# Side-chain replacements in a minibinder against a phage structural protein

The target was a phage structural protein from Bacillales, or possibly one domain of it. Every structure and binding outcome described here was predicted by computation, not measured.

Target sequence: MANIQLFDASKVTVILNNMAVTGFKKGTFVTANKDDDAVTVESNAQGESTWTINASKLGTIQLTLNQTSPFCKVLNKLANNHTFFPIWVNDPINKEKRGGTQAMVTKVADATYSDGNEGRQYTIKVGDFQIINS

Starting design: SNDDEDMIAVALLRANSLLNQPGKYAEAERLLEEIIRYIRENPEAFGDLVEEWIQIAEELLAKVRSQ

Here is the predicted structure of the unmutated complex.
């Protein structure tokens, strides 16, 4: 019988340096992806294929936090000081972590003041983005 | 208050930096103990977020003490 595994987003953790990030907005609260494909393939008019390896390790992590999260203050300070930091998204269900050791906040979303709790999105570029299976 | 939360955010980032330097673990520990004490002694400055701020500092403190 195949083993049934349930994905539980509440088990995903984000470690910013040594701090576990808290106060995530519900919904899609974290994304973590490499910016470019690892390999691209082009065909010419003669049907020949050209395969190009992309050496870039650039990746992007987006966090969506409640506006009351203490980590809004932390991330704002890191952004204002242009500070590099390690960040890792840990997914224990899929036994995977994504991130790197050289990240910087590159965009702080505008503050939106509404009764709907819009949340605040932070865009973090990771210069040495890695996907590690454990 | 905004001023107190900003001060604690800066202090946490400093403690986090010290935690990455093995010769600085004792300084990181002292700073984190100070942070927790300040929050506990000034809960009105943090309102409903007292426990959230303390938990961040306590988790860092546990990490430095496990070194």
């Amino acid at each position: 019988m195949a083993n049934i595994q349930l994905f539980d987003a509440s088990k995903v953790t984000v470690i910013l340096n040594n701090m576990a990030v808290t106060g995530f907005k519900k919904g899609t609260f974290v994304t973590a992806n490499k910016d470019d494909d690892a390999v691209t393939v082009e065909s010419n008019a003669q049907g020949e294929s050209t395969w190009t390896i992309n050496a870039s390790k650039l990746g992007t992590i987006q966090l969506t936090l409640n506006q009351t999260s203490p980590f809004c203050k932390v991330l704002n300070k890191l952004a204002n000081n242009h500070t590099f930091f390690p960040i890792w998204v840990n997914d224990p269900i899929n036994k995977e972590k994504r991130g790197g050791t050289q990240a910087m906040v590159t965009k702080v979303a505008d503050a939106t003041y509404s009764d709907g709790n819009e949340g605040r999105q932070y865009t973090i570029k990771v210069g040495d983005f890695q996907i590690i299976n454990s | 208050s905004n001023d107190d939360e900003d001060m604690i955010a800066v202090a946490l980032l400093r403690a986090n930096s010290l935690l990455n330097q093995p010769g600085k673990y004792a300084e990181a520990e002292r700073l984190l103990e100070e942070i927790i004490r300040y929050i506990r002694e000034n809960p009105e400055a943090f309102g409903d977020l007292v426990e959230e701020w303390i938990q961040i500092a306590e988790e860092l403190l546990a990490k430095v003490r496990s070194q």

The 67-residue binder met the target with its first and third helices. In helix 1, N2, E5, D6, A9, V10 and L13 lay along a target helix bearing K73, V74, K77 and L78, while N16, L19 and N20 met the target loop spanning N17 to M19. In helix 3, W53 and I56 covered target P70 and its neighbors, and L60 and K63 reached the same loop. Each variant was built on, and compared with, the baseline, meaning the best design up to that point.

1. N16I likely disfavored complex formation. In helix 1, the asparagine had hydrogen-bonded to target N18, including its backbone. Isoleucine still touched target N17 and M19 but could not form those bonds, and binder N20 also lost its hydrogen bond to target N17. This loop appeared to suit a polar partner.

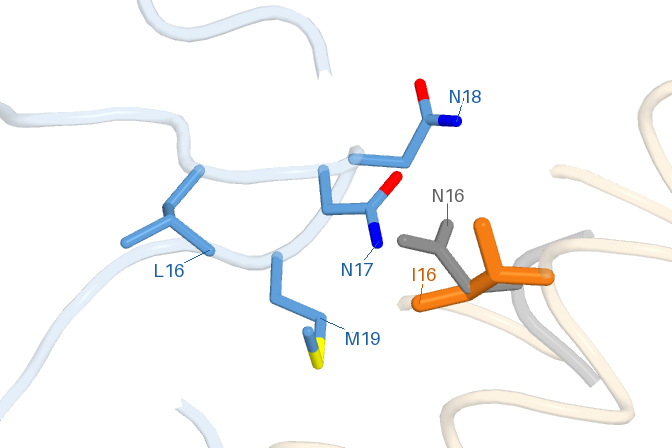
N16I beside target L16, N17, N18 and M19, with the old side chain gray, the new one orange and target residues blue. In every panel, a dashed line is a polar contact in that particular model; the text counts only contacts that most of the models share.

2. With D6Q, predicted binding deteriorated sharply relative to the baseline. The helix 1 aspartate had formed a salt bridge with target K73 and rested against K77. The glutamine variant could not be placed reliably, suggesting that a neutral amide was a poor substitute for negative charge beside these lysines.

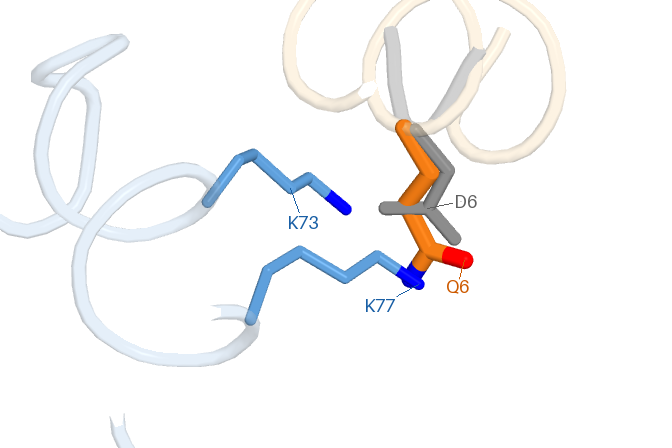
D6Q laid onto the earlier design's pose, with target K73 and K77.

3. The E5F variant was predicted to bind far less tightly than the baseline. Glutamate, also in helix 1, had lain against target K73, whereas phenylalanine left the binding arrangement uncertain. Lost charge complementarity or the bulky ring could have been responsible.

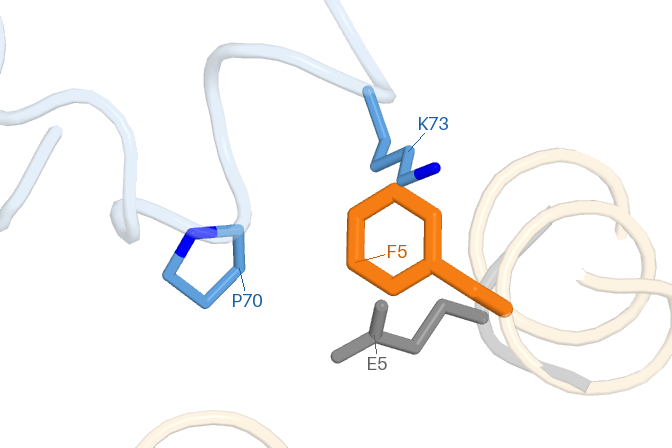
E5F laid onto the earlier design's pose, with target P70 and K73.

4. W53L brought a large loss in predicted affinity. The helix 3 tryptophan had covered target P70 and K73, and with leucine no dependable complex emerged. Aromatic rings fit well against proline and the hydrocarbon stretch of lysine, and leucine probably offered too little surface.

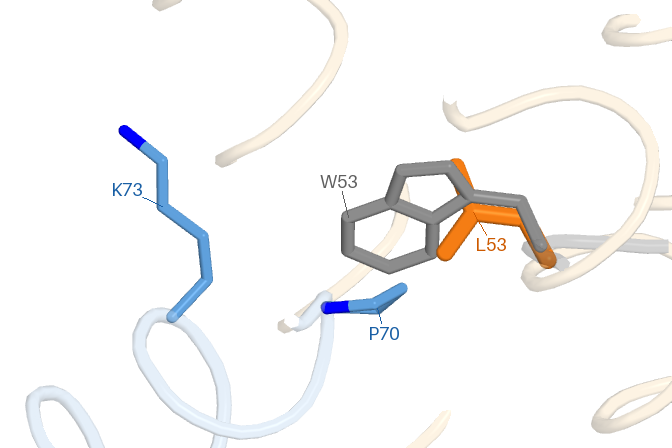
W53L laid onto the earlier design's pose, with target P70 and K73.

5. L12M likely made complex formation less favorable. Leucine and methionine alike only grazed target M19 from helix 1, so the contacts did not explain the decline.

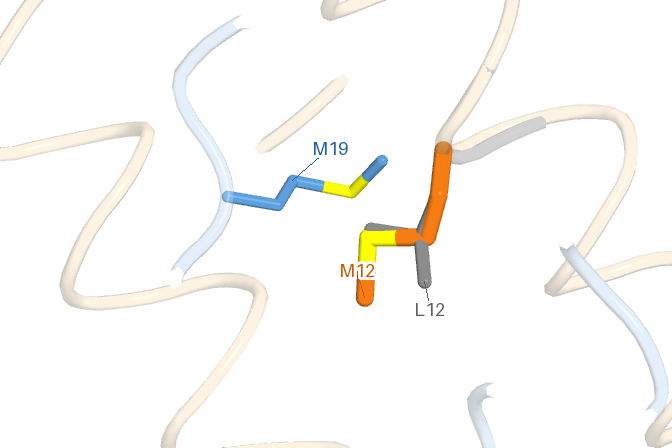
L12M with target M19.

6. Under W53M, modelled binding fell far below the baseline. Tryptophan's contacts with target P70 and K73 gave way to an uncertain placement. Since flexible methionine fared as leucine had, the site seemed to need the broad ring, beyond simple hydrophobicity.

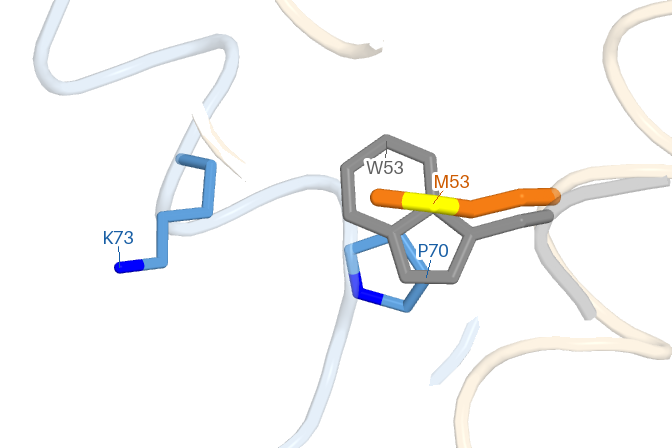
W53M laid onto the earlier design's pose, with target P70 and K73.

7. The L12I variant was expected to bind about as tightly as the baseline. Isoleucine brushed target M19 just as leucine had, and binder N16 lost its hydrogen bond to the backbone of target N18 without evident cost. The starting design remained the baseline.

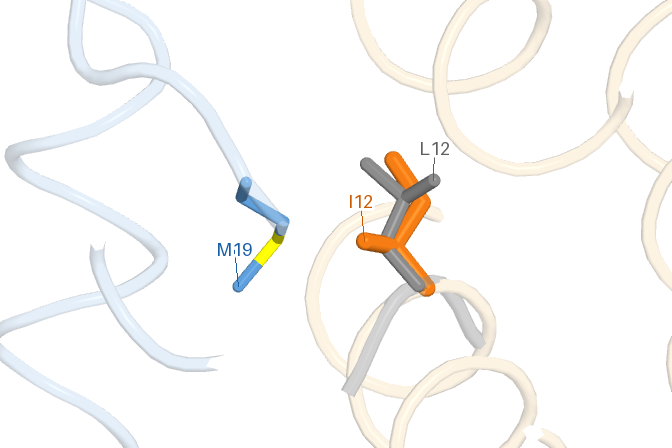
L12I with target M19.

8. V10S yielded a gain in predicted affinity. Valine in helix 1 had only leaned on target K77; serine kept that contact and added a hydrogen bond, plausibly a better match for lysine's charged tip. Binder A9 also reached K77, while binder D6 lost its salt bridge with target K73. This variant became the baseline.

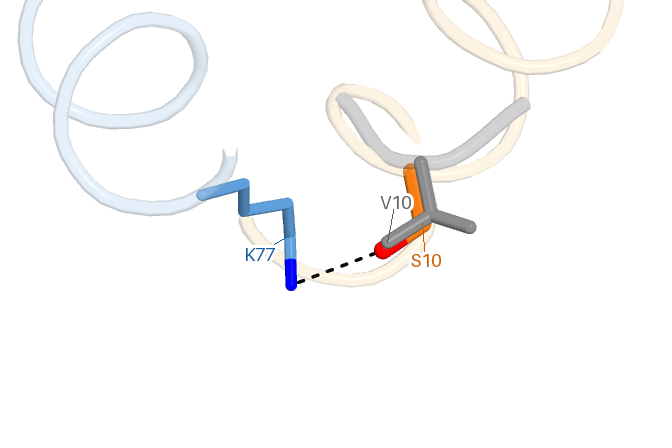
V10S with target K77.

9. L49V likely favored complex formation. This binder loop position touched target T68 both before and after the side chain was shortened, so the contacts left the gain unexplained. The new baseline carried V10S+L49V.

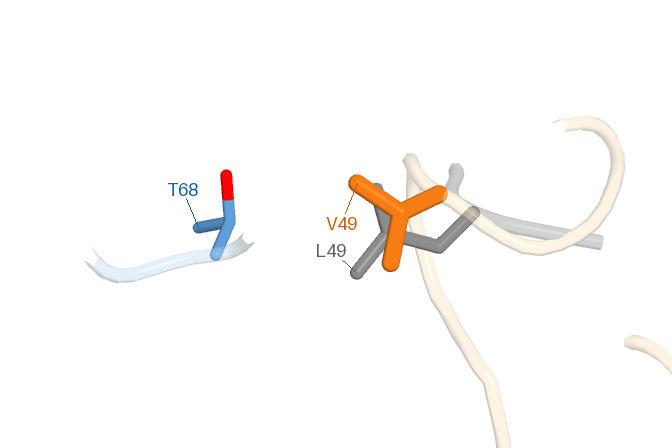
L49V with target T68.

10. With S10V, computed binding weakened relative to the baseline. Restoring valine removed the hydrogen bond to target K77 and binder A9's contact with that lysine, although binder D6 regained its salt bridge with target K73. The reversal supported serine's benefit with V49 present too, and S10 stayed.

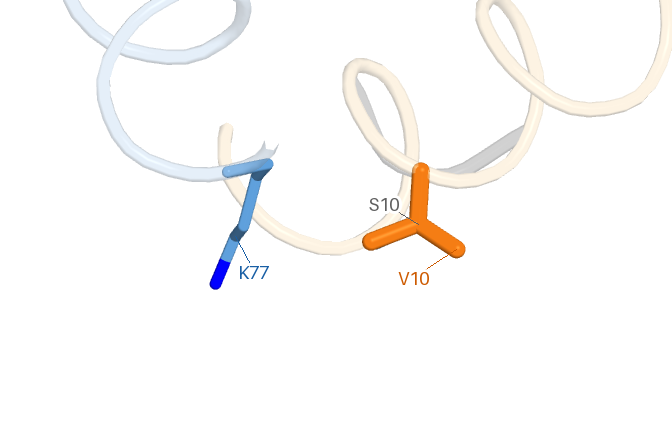
S10V with target K77.

11. The L13F variant was predicted to bind much more weakly than the baseline. Leucine in helix 1 had nestled against target V74, K77 and L78, but phenylalanine kept only L78. Binder A9 also lost target V74, and binder N20 its hydrogen bond to target N17. The larger ring may have pushed the helix out of position.

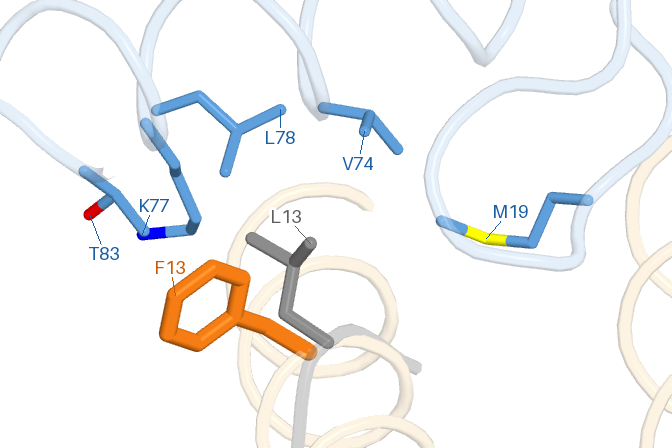
L13F with target M19, V74, K77, L78 and T83.

12. L60I caused a large drop in predicted affinity. In helix 3, leucine had touched target N18 and M19, while isoleucine reached only M19. Isoleucine branches close to the backbone, which may have suited this helical site poorly.

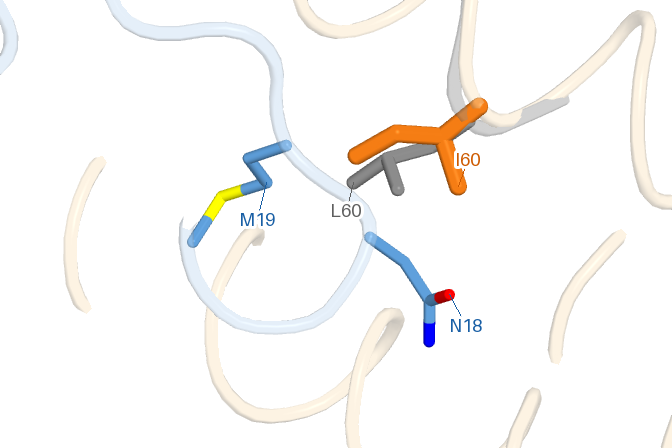
L60I with target N18 and M19.

13. E59A likely left complex formation unaffected. The helix 3 glutamate had only skimmed target A20, and alanine made no lasting contact, consistent with a peripheral position. The baseline kept E59.

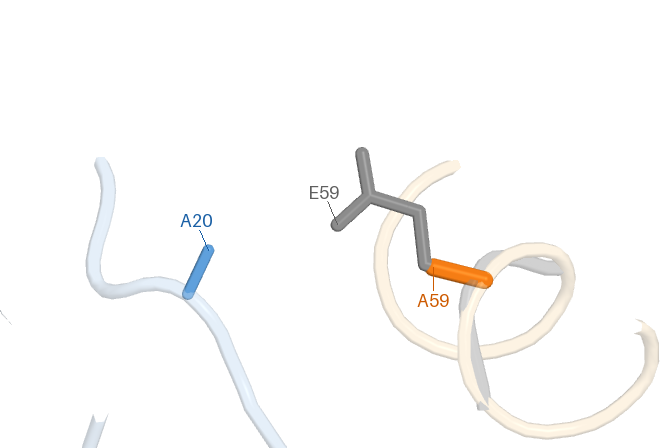
E59A with target A20.

14. For D6Y, predicted binding deteriorated greatly. In this baseline, the aspartate rested against target K77 and formed its salt bridge with that lysine. Tyrosine, bulky and uncharged, gave no trustworthy placement, again pointing to a need for negative charge.

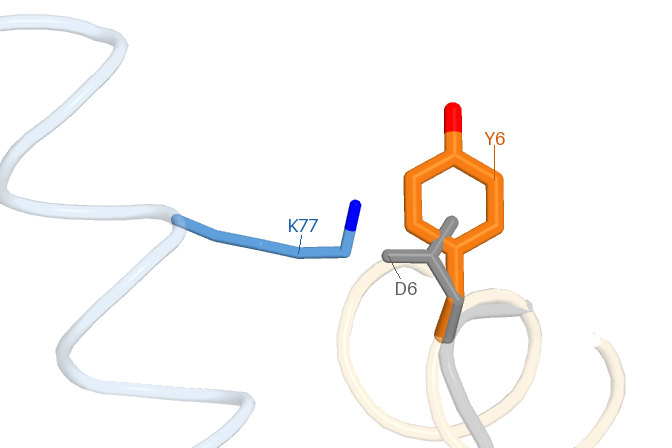
D6Y laid onto the earlier design's pose, with target K77.

15. The A9D variant was expected to bind far less tightly than the baseline. Alanine in helix 1 had fitted against target K73, V74 and K77; with aspartate, the complex was not convincingly modelled. Despite the nearby lysines, a larger, charged group was probably hard to accommodate against the nonpolar valine.

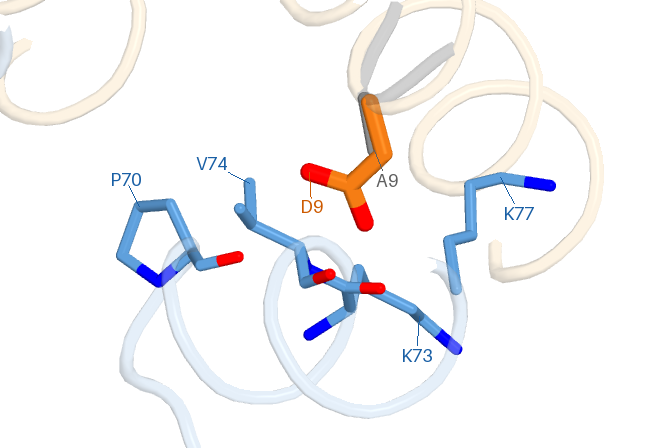
A9D laid onto the earlier design's pose, with target P70, K73, V74 and K77.

16. L13Y led to a steep loss of predicted affinity. Leucine's fit against target V74, K77 and L78 gave way to an unresolved binding arrangement. Together with the phenylalanine result, this suggested too little room for an aromatic ring.

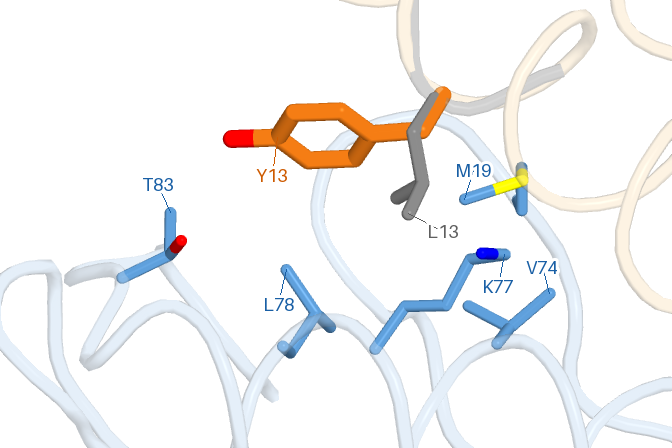
L13Y laid onto the earlier design's pose, with target M19, V74, K77, L78 and T83.

17. L60M likely made little difference to complex formation. Like isoleucine, methionine kept target M19 and lost N18, so that loss alone could not explain isoleucine's result. New hydrogen bonds joined binder N16's backbone to target N18 and binder E52 to target T22, while binder D6 and A9 lost close contact with target K77 and V74, respectively. These shifts may have balanced out, and the baseline kept L60.

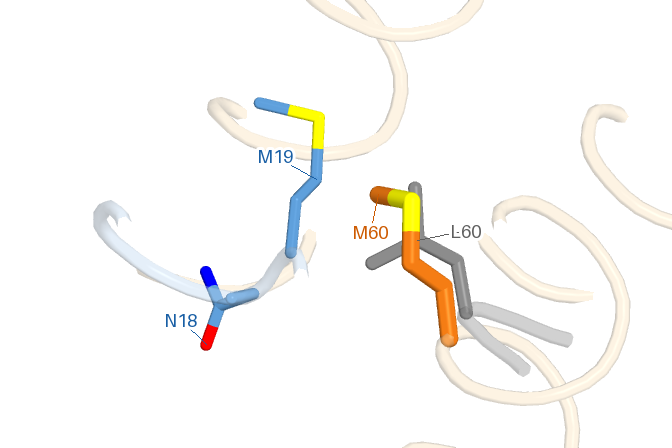
L60M with target N18 and M19.

18. With D6L, modelled binding declined sharply. Leucine could not reproduce aspartate's salt bridge to target K77, and the variant had no reliable placement. Amide, aromatic and aliphatic replacements had all fared badly here, making lost charge the likeliest common cause.

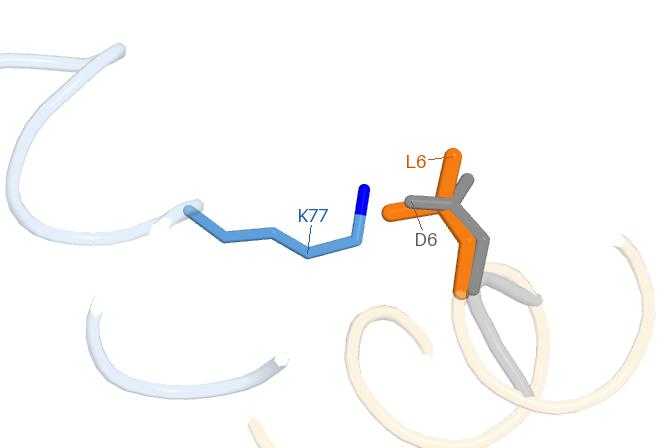
D6L laid onto the earlier design's pose, with target K77.

The best design overall was V10S+L49V. Its predicted binding was far better than that of the starting design, and its interface was modelled with confidence.

Final design: SNDDEDMIASALLRANSLLNQPGKYAEAERLLEEIIRYIRENPEAFGDVVEEWIQIAEELLAKVRSQ

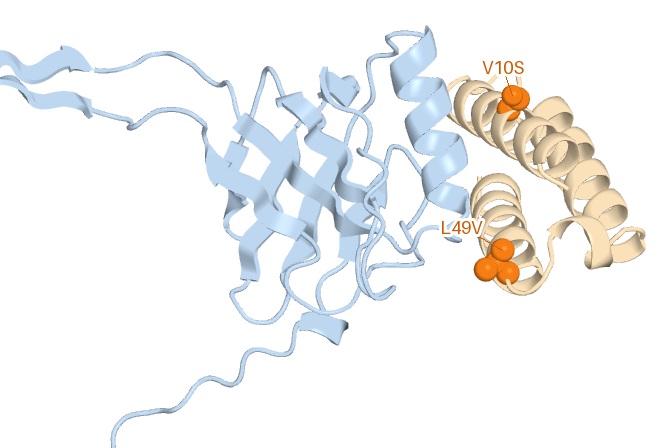
The whole final complex, with the target pale blue, the binder pale orange and the side chains that differ from the start as orange spheres.

Against this target, the predictions favored acidic and polar groups beside the lysines and a close nonpolar fit between them. Facing target K73 and K77, they favored binder E5, negatively charged D6 and hydrogen-bonding S10. Against target V74 and L78, they favored small A9 and aliphatic L13, and over target P70, the broad ring of W53. At the target's N17 to M19 loop, they favored polar N16 and either leucine or methionine at binder position 60, while valine was preferred to leucine at position 49, beside target T68. Binder N2, L19, N20, E52, I56 and K63 also contacted the target but were never varied.

The replacements to avoid, according to the predictions, were uncharged residues at binder position 6, aromatic rings at 5 or 13, aspartate at 9, methionine at 12, isoleucine at 16 or 60, and smaller aliphatic side chains at 53.